The surface that the binder covered was a largely acidic patch on an integron gene cassette protein from bacteria. It ran from a short helix across loops and strands, with histidine and tryptophan rings among the carboxylates. The binder was a nanobody (VHH), and residues are numbered sequentially along each chain, not by an antibody scheme. All structures and binding effects described here were computed, not measured.

Target sequence: MNLIACEEIDWHDCVIRSVLISPVNDQVELLVDYPVNWDENQWAPRVLKFLDAHGYKEYEGPFAGTPTILAATSSTQQNGWKLIRLDTNAGFREVFCKGISLELPATG

Starting nanobody: EVQLVESGGGLVQTGDSLRLSCAASGSISSNPPAAWFRQAPGKQRELVARVTSGGGPKYADFAKVRFTISRDTAKQTVYLQMSSLRPEDTAVYYCAVRLRAELYWGQGTQVTVSS

Folding the sequences together gives this model.
Amino acid sequence: MNLIACEEIDWHDCVIRSVLISPVNDQVELLVDYPVNWDENQWAPRVLKFLDAHGYKEYEGPFAGTPTILAATSSTQQNGWKLIRLDTNAGFREVFCKGISLELPATG
Amino acid sequence: EVQLVESGGGLVQTGDSLRLSCAASGSISSNPPAAWFRQAPGKQRELVARVTSGGGPKYADFAKVRFTISRDTAKQTVYLQMSSLRPEDTAVYYCAVRLRAELYWGQGTQVTVSS
Repeated sequence: MNLIACEEIDWHDCVIRSVLISPVNDQVELLVDYPVNWDENQWAPRVLKFLDAHGYKEYEGPFAGTPTILAATSSTQQNGWKLIRLDTNAGFREVFCKGISLELPATG
Repeated sequence: EVQLVESGGGLVQTGDSLRLSCAASGSISSNPPAAWFRQAPGKQRELVARVTSGGGPKYADFAKVRFTISRDTAKQTVYLQMSSLRPEDTAVYYCAVRLRAELYWGQGTQVTVSS
């Protein structure tokens, strides 16, 4: 498991393809198009996984196309959880979590 | 449209330090991902360092110890601090930003390191 700080993630221009919420494991997963090579401007699917995740919410209206992340911020709460806010072209999303990992998508 | 202007290059001696600047103008989103590349004569352009929109730096292996990328968001300016310069660092240094999943480039600034 490779935890990554919010500011080290290449959020900008990632397209969110799907969201999986797994309450049994307290996980939220975003399948995104992720920049994997700056030199050649190459993109590939990755999973941004929020660990110990709660309160995933979308504040987005109807929108033609797919949500694209424009910015992300992290603020540490008094209880030790982080509030992650993702600004998108369609609005924003929020989640409380204790960590973020960047993983290859599962085969399937 | 975005305009990128590099500055701070020049002729220096081995062991010197330089700070390159990349000033952005025009309509850009705050804090787009940015990078410094370099191209020596007869070589392919190569990544030196990059910074995410959140400010996280990443470096090529040759740059990890001697170079530091940073950003001043109020000035829309990205910096490359280079120390312990060597003749093999001689190159044109380019800044780039990624907007709407495409790369935009400056015209470059020459860095020449003499023995």

## Step 1: G54L and A101R

Relative to the starting design, the variant with G54L and A101R was predicted to bind better. In CDR2, Gly54 had only grazed the target's Glu7, whereas leucine lay against Cys6, Glu7 and Ala72. In CDR3, Arg101 kept alanine's backbone hydrogen bonds to the target's Asp13 and Asn41 and its contact with Trp43, adding a salt bridge to Asp33 and another bond to the Asp13 backbone. Added packing and charge pairing could both have helped, and both changes were carried forward in the running best.

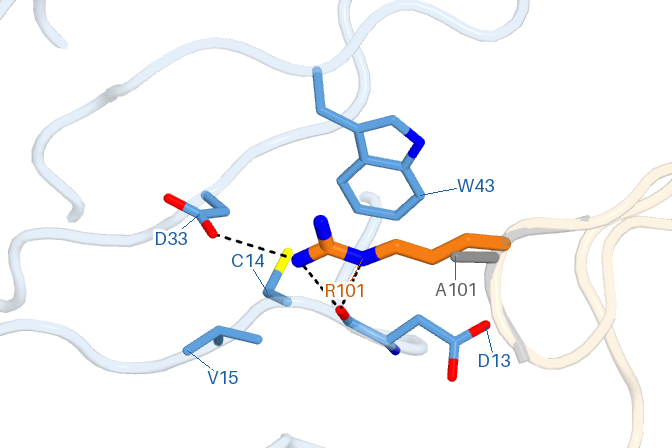
A101R beside the target's Asp13, Asp33 and Trp43, with the old side chain gray, the new one orange and target residues blue. Here and below, any dashes link polar atoms that lie close in one sampled model; the discussion ignores those that don't recur across predictions.

## Step 2: G56A and R100L

Under G56A and R100L, the predicted interface became neither stronger nor weaker. Ala56 in CDR2 traded glycine's backbone hydrogen bond with the target's Glu7 for packing against Glu7 and Glu8. Leu100 in CDR3 held the target's Asp13 through its backbone, as arginine had, suggesting that this side chain mattered little. Neither change was kept.

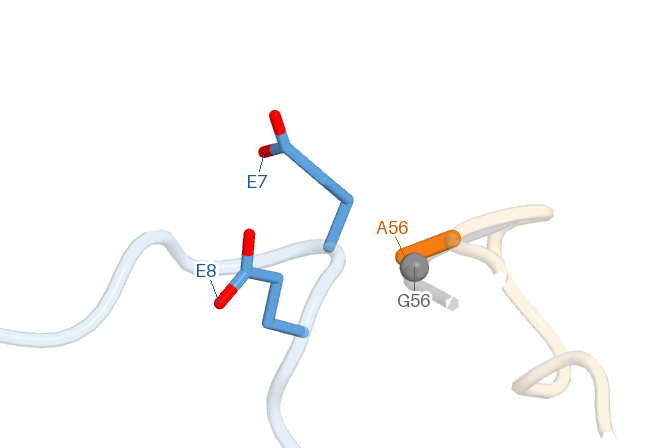
G56A with the target's Glu7 and Glu8.

## Step 3: E102T

The binder carrying E102T roughly matched the running best in predicted binding. Glutamate and threonine at this CDR3 position both merely brushed the target's Asn41, so there was little to gain or lose. Glu102 stayed.

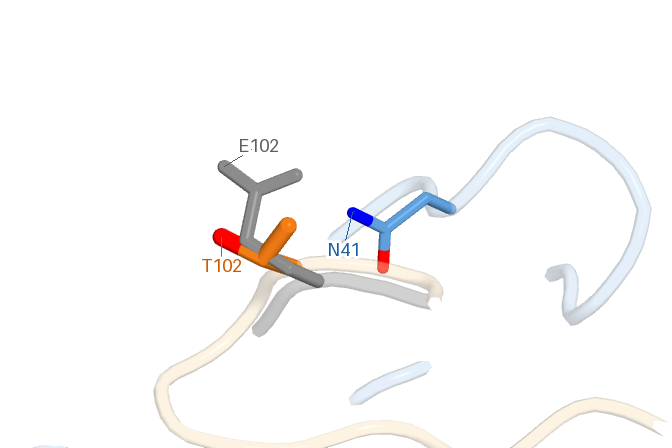
E102T and the target's Asn41.

## Step 4: R101T and L103P

Computed binding strength for the variant with R101T and L103P was far lower than for the running best. Of arginine's contacts, Thr101 retained only the backbone bond to the target's Asn41, losing Asp13, Asp33 and Trp43. Pro103 still touched the target's Trp38 but, unlike leucine, missed Asn41. A shorter side chain and a constrained backbone may each have loosened CDR3, and both were discarded.

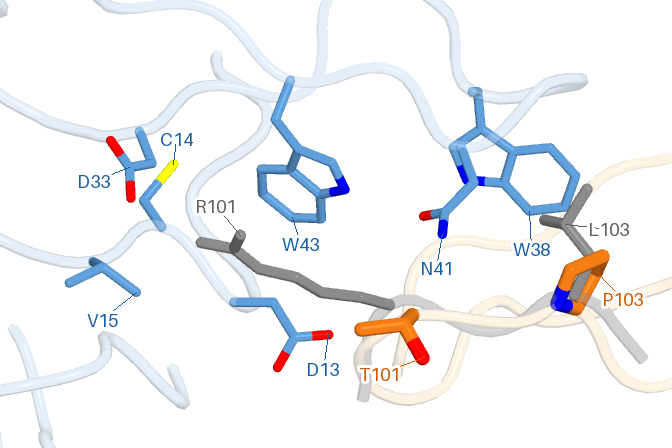
R101T and L103P among the target's Asp13, Asp33, Trp38, Asn41 and Trp43.

## Step 5: R98Y

With R98Y, the binder was expected to bind much less tightly. Arg98 in CDR3 had rested against the target's Pro35 and Trp38. Tyrosine kept Trp38 and hydrogen-bonded to Asn41 and Trp43, but left Pro35, while the binder's framework residue Phe37 lost Trp38. The rigid ring apparently disturbed the surrounding fit, and arginine was retained.

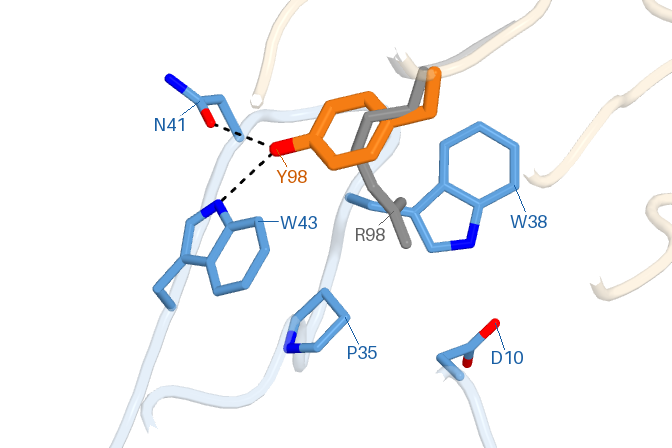
R98Y with the target's Pro35, Trp38, Asn41 and Trp43.

## Step 6: L99D

Relative to the running best, the L99D variant was predicted to bind better. Leu99 in CDR3 had scarcely reached the target's Asp13. Aspartate hydrogen-bonded to the target's His12, while the binder's Ser30 lost its own bond to that residue. The new bond seemingly outweighed any repulsion from nearby Asp13. L99D joined the running best, whose model also showed Arg98 in a salt bridge with the target's Asp10.

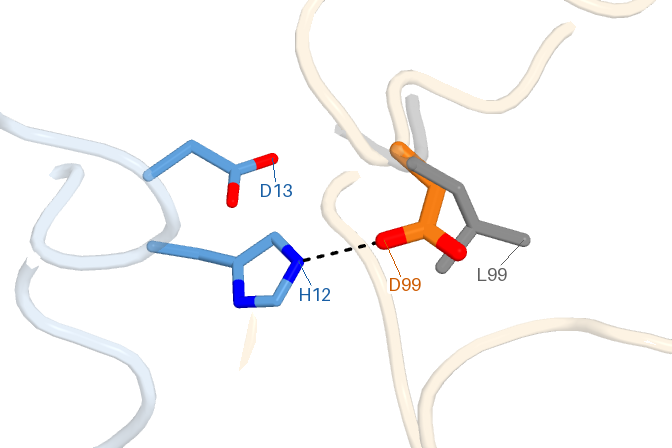
L99D beside the target's His12 and Asp13.

## Step 7: R98Y with Asp99 present

Under R98Y, now made alongside Asp99, the modelled interface became much weaker. Tyrosine again bonded to the target's Asn41 and Trp43, giving up Pro35 and, this time, the Asp10 salt bridge. The binder's Phe37 again lost Trp38. Since step 5 had no such bridge to lose, shape probably mattered as well as charge. The change was dropped.

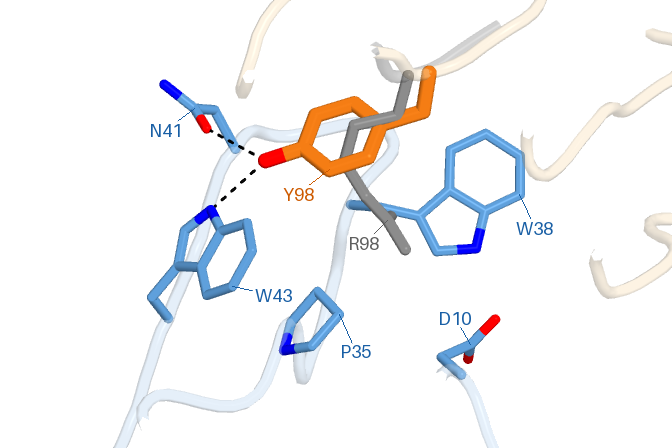
R98Y with the target's Asp10, Pro35, Trp38, Asn41 and Trp43.

## Step 8: R98W

The binder carrying R98W fell far short of the running best in predicted binding. Tryptophan lay against the target's Trp38, Asn41 and Trp43, but lacked arginine's contacts with Asp10 and Pro35. As with tyrosine, the binder's Phe37 parted from Trp38, suggesting that a large ring did not suit this site despite its aromatic neighbours. Arg98 remained.

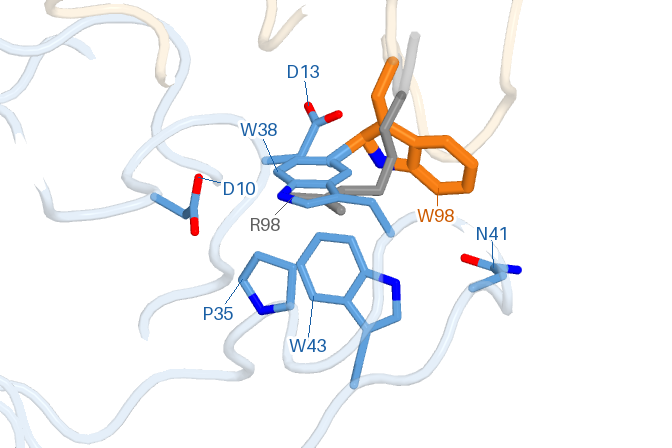
R98W among the target's Asp10, Pro35, Trp38, Asn41 and Trp43.

## Step 9: R98K and R101G

Predicted binding strength for the variant with R98K and R101G was far below that of the running best. Lys98 preserved the positive charge, yet bonded to the target's Asn41 and Trp38 backbone instead of reaching Asp10 and Pro35. Gly101 kept the backbone bonds to Asp13 and Asn41 but had no side chain for Asp33 or Trp43. Either loss could have been responsible, and neither change was adopted.

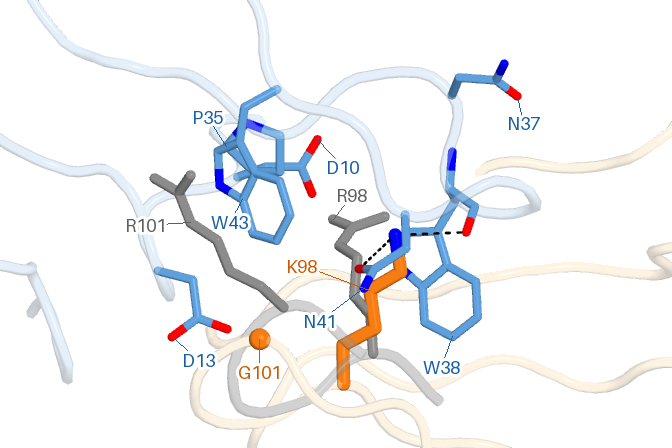
R98K and R101G with the target's Asp10, Asp13, Pro35, Trp38, Asn41 and Trp43.

## Step 10: S29V and R101Y

With S29V and R101Y, the binder was expected to bind far less tightly. Val29 in CDR1 settled against the target's His12, which serine had only skimmed. Tyr101 preserved arginine's hydrogen bonds and Trp43 contact but could not form the Asp33 salt bridge, and the binder's Arg98 lost its bridge to Asp10. The missing charge pairs were a plausible cause, although valine's part was not isolated. Both changes were set aside.

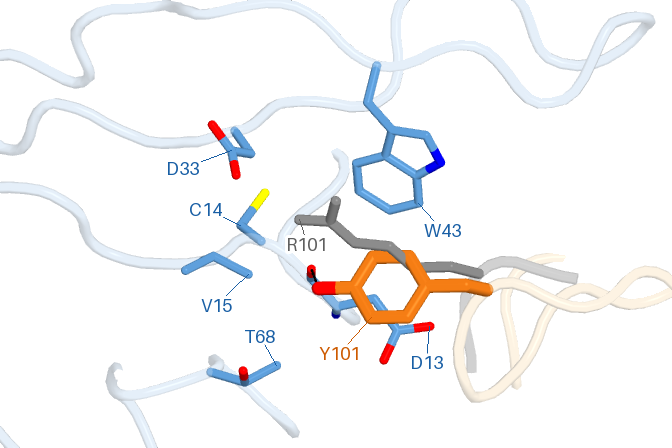
R101Y near the target's Asp13, Asp33 and Trp43.

## Step 11: I28V and E102G

Relative to the running best, the variant with I28V and E102G was predicted to bind much worse. Position 28 in CDR1 made no lasting target contact with either residue, and position 102 still only grazed the target's Asn41, so direct contacts did not explain the result. The binder's Asp99 and Arg101 did lose hydrogen bonds to His12 and Asp13, respectively, perhaps because glycine made CDR3 more flexible. The pair was not kept.

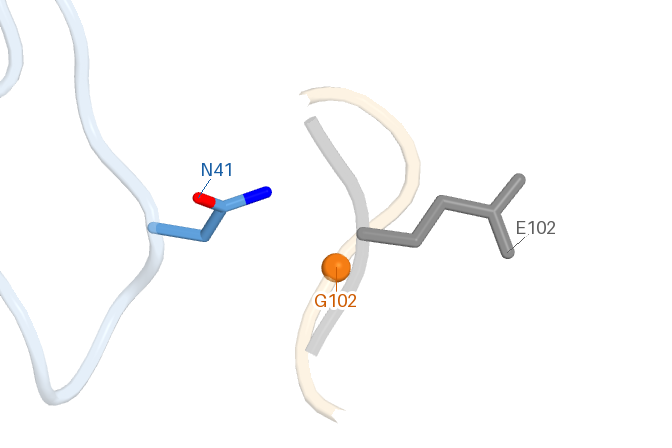
E102G and the target's Asn41.

## Step 12: P33G and L54Y

Under P33G and L54Y, the computed interface became far weaker. Pro33 in CDR1 had sat against the target's His12 and Trp38, and glycine all but lost both. Tyr54 kept leucine's contacts and also reached Ala72 and Thr73, but the binder's Thr52 lost its hold on Glu7, Glu8 and Asp10. Removing the proline ring, crowding CDR2, or both may have done the damage. The running best was unchanged.

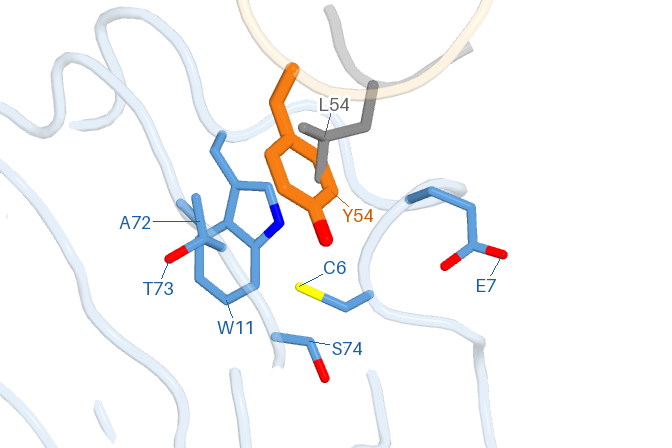
L54Y beside the target's Cys6, Glu7, Ala72 and Thr73.

## Step 13: T52W and R98V

The binder carrying T52W and R98V greatly underperformed the running best in predicted binding. Thr52 in CDR2 had bonded to the target's Glu7 backbone and touched Glu8 and Asp10, while Arg98 had spanned Asp10, Pro35 and Trp38. The variant could not be placed reliably on the target, so its contacts were unknown. Tryptophan may have been too bulky and valine too short, and neither was retained.

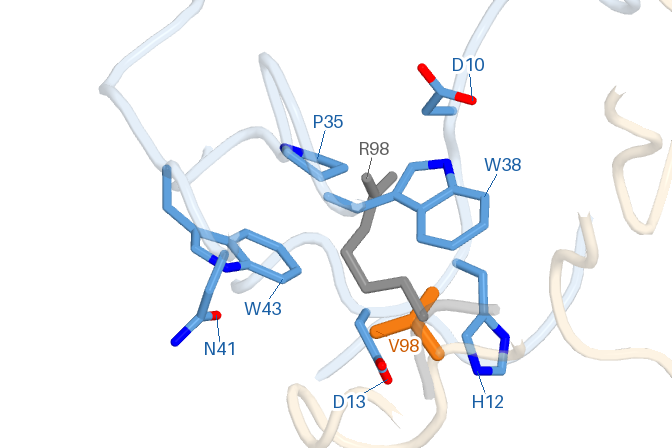
R98V with the target's Asp10, Pro35 and Trp38.

## Step 14: A35V and L103R

Modelled binding strength for the variant with A35V and L103R was lower than for the running best. Val35 in CDR1 touched the target's Trp38, as alanine had. Arg103 kept leucine's contacts and added hydrogen bonds to the backbone of Trp38 and Asp39. However, the binder's Pro33 and Arg50 both lost Trp38, suggesting that extra bulk had shifted the packing around that ring. Both changes were dropped.

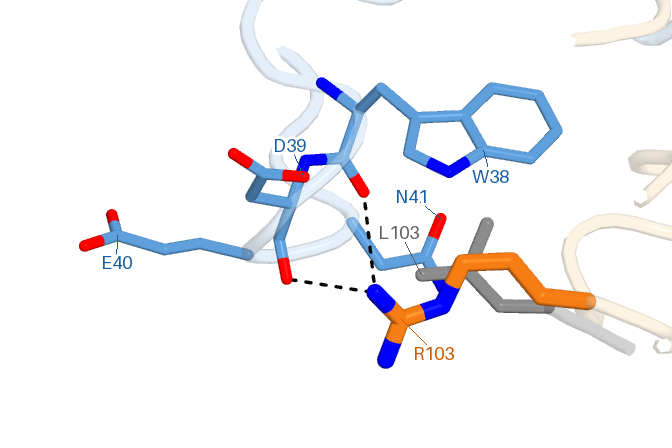
L103R beside the target's Trp38, Asp39 and Asn41.

## Step 15: A35V and A96W

With A35V and A96W, the binder was expected to bind much less tightly. Ala35 had contacted the target's Trp38, and Ala96 in CDR3 had lain just at its edge. No dependable binding arrangement emerged for the variant. The larger side chains may have filled the space that Trp38 needed, and both alanines stayed.

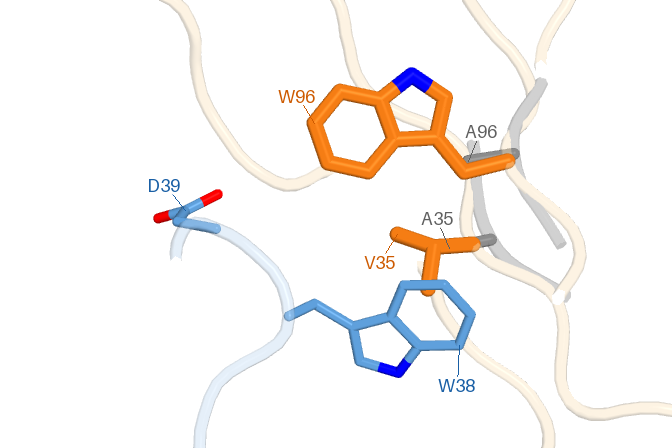
A96W and A35V laid onto the earlier design's pose, with the target's Trp38 and Asp39.

## Step 16: G56K and D99S

Relative to the running best, the variant with G56K and D99S was predicted to bind far worse. Lys56 formed a salt bridge with the target's Glu8 but gave up glycine's backbone bond to Glu7. Ser99 lacked aspartate's bond to His12, and the binder's Arg98 lost its Asp10 bridge. The new charge pair apparently could not offset these losses, and neither change was kept.

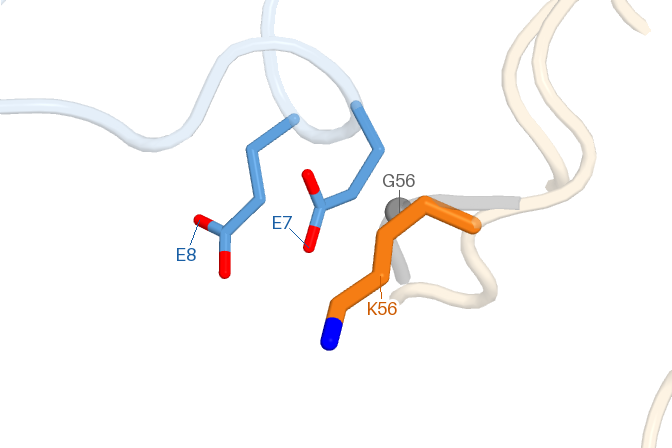
G56K with the target's Glu7 and Glu8.

## What the predictions favored

The best design overall came from step 6 and carried G54L, L99D and A101R. It was predicted to bind far better than the starting nanobody, with a confidently modelled interface.

Final nanobody: EVQLVESGGGLVQTGDSLRLSCAASGSISSNPPAAWFRQAPGKQRELVARVTSLGGPKYADFAKVRFTISRDTAKQTVYLQMSSLRPEDTAVYYCAVRDRRELYWGQGTQVTVSS

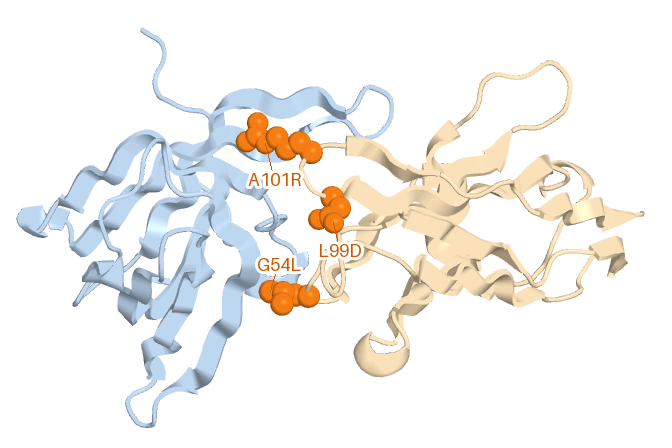
The whole final complex, with the target pale blue, the binder pale orange and side chains that differ from the start as orange spheres.

The predictions favored a binder that enclosed the target's Trp38 and paired long, positive side chains with its aspartates. The binder's Pro33, small Ala35, Phe37, Arg50, Arg98 and Leu103 surrounded that ring, with Arg50 and Arg98 also bridging to Asp10. Arginine was preferred at 101, where it reached Asp33 and Trp43, and aspartate at 99, beside His12. Against the target's helix, the favored CDR2 had a compact, polar Thr52, a hydrophobic Leu54 and a backbone bond from Gly56, although alanine was tolerated there. Positions 100 and 102 accepted leucine and threonine without predicted gain.

The clearest thing to avoid was an aromatic residue at 98, the only unfavorable kind of change tested alone. Paired changes also argued against added bulk around Trp38 or at 52, loss of Arg101, and glycine at 33 or 102. New contacts did not improve predicted binding when they came at the expense of the fit around Trp38 and Asp10.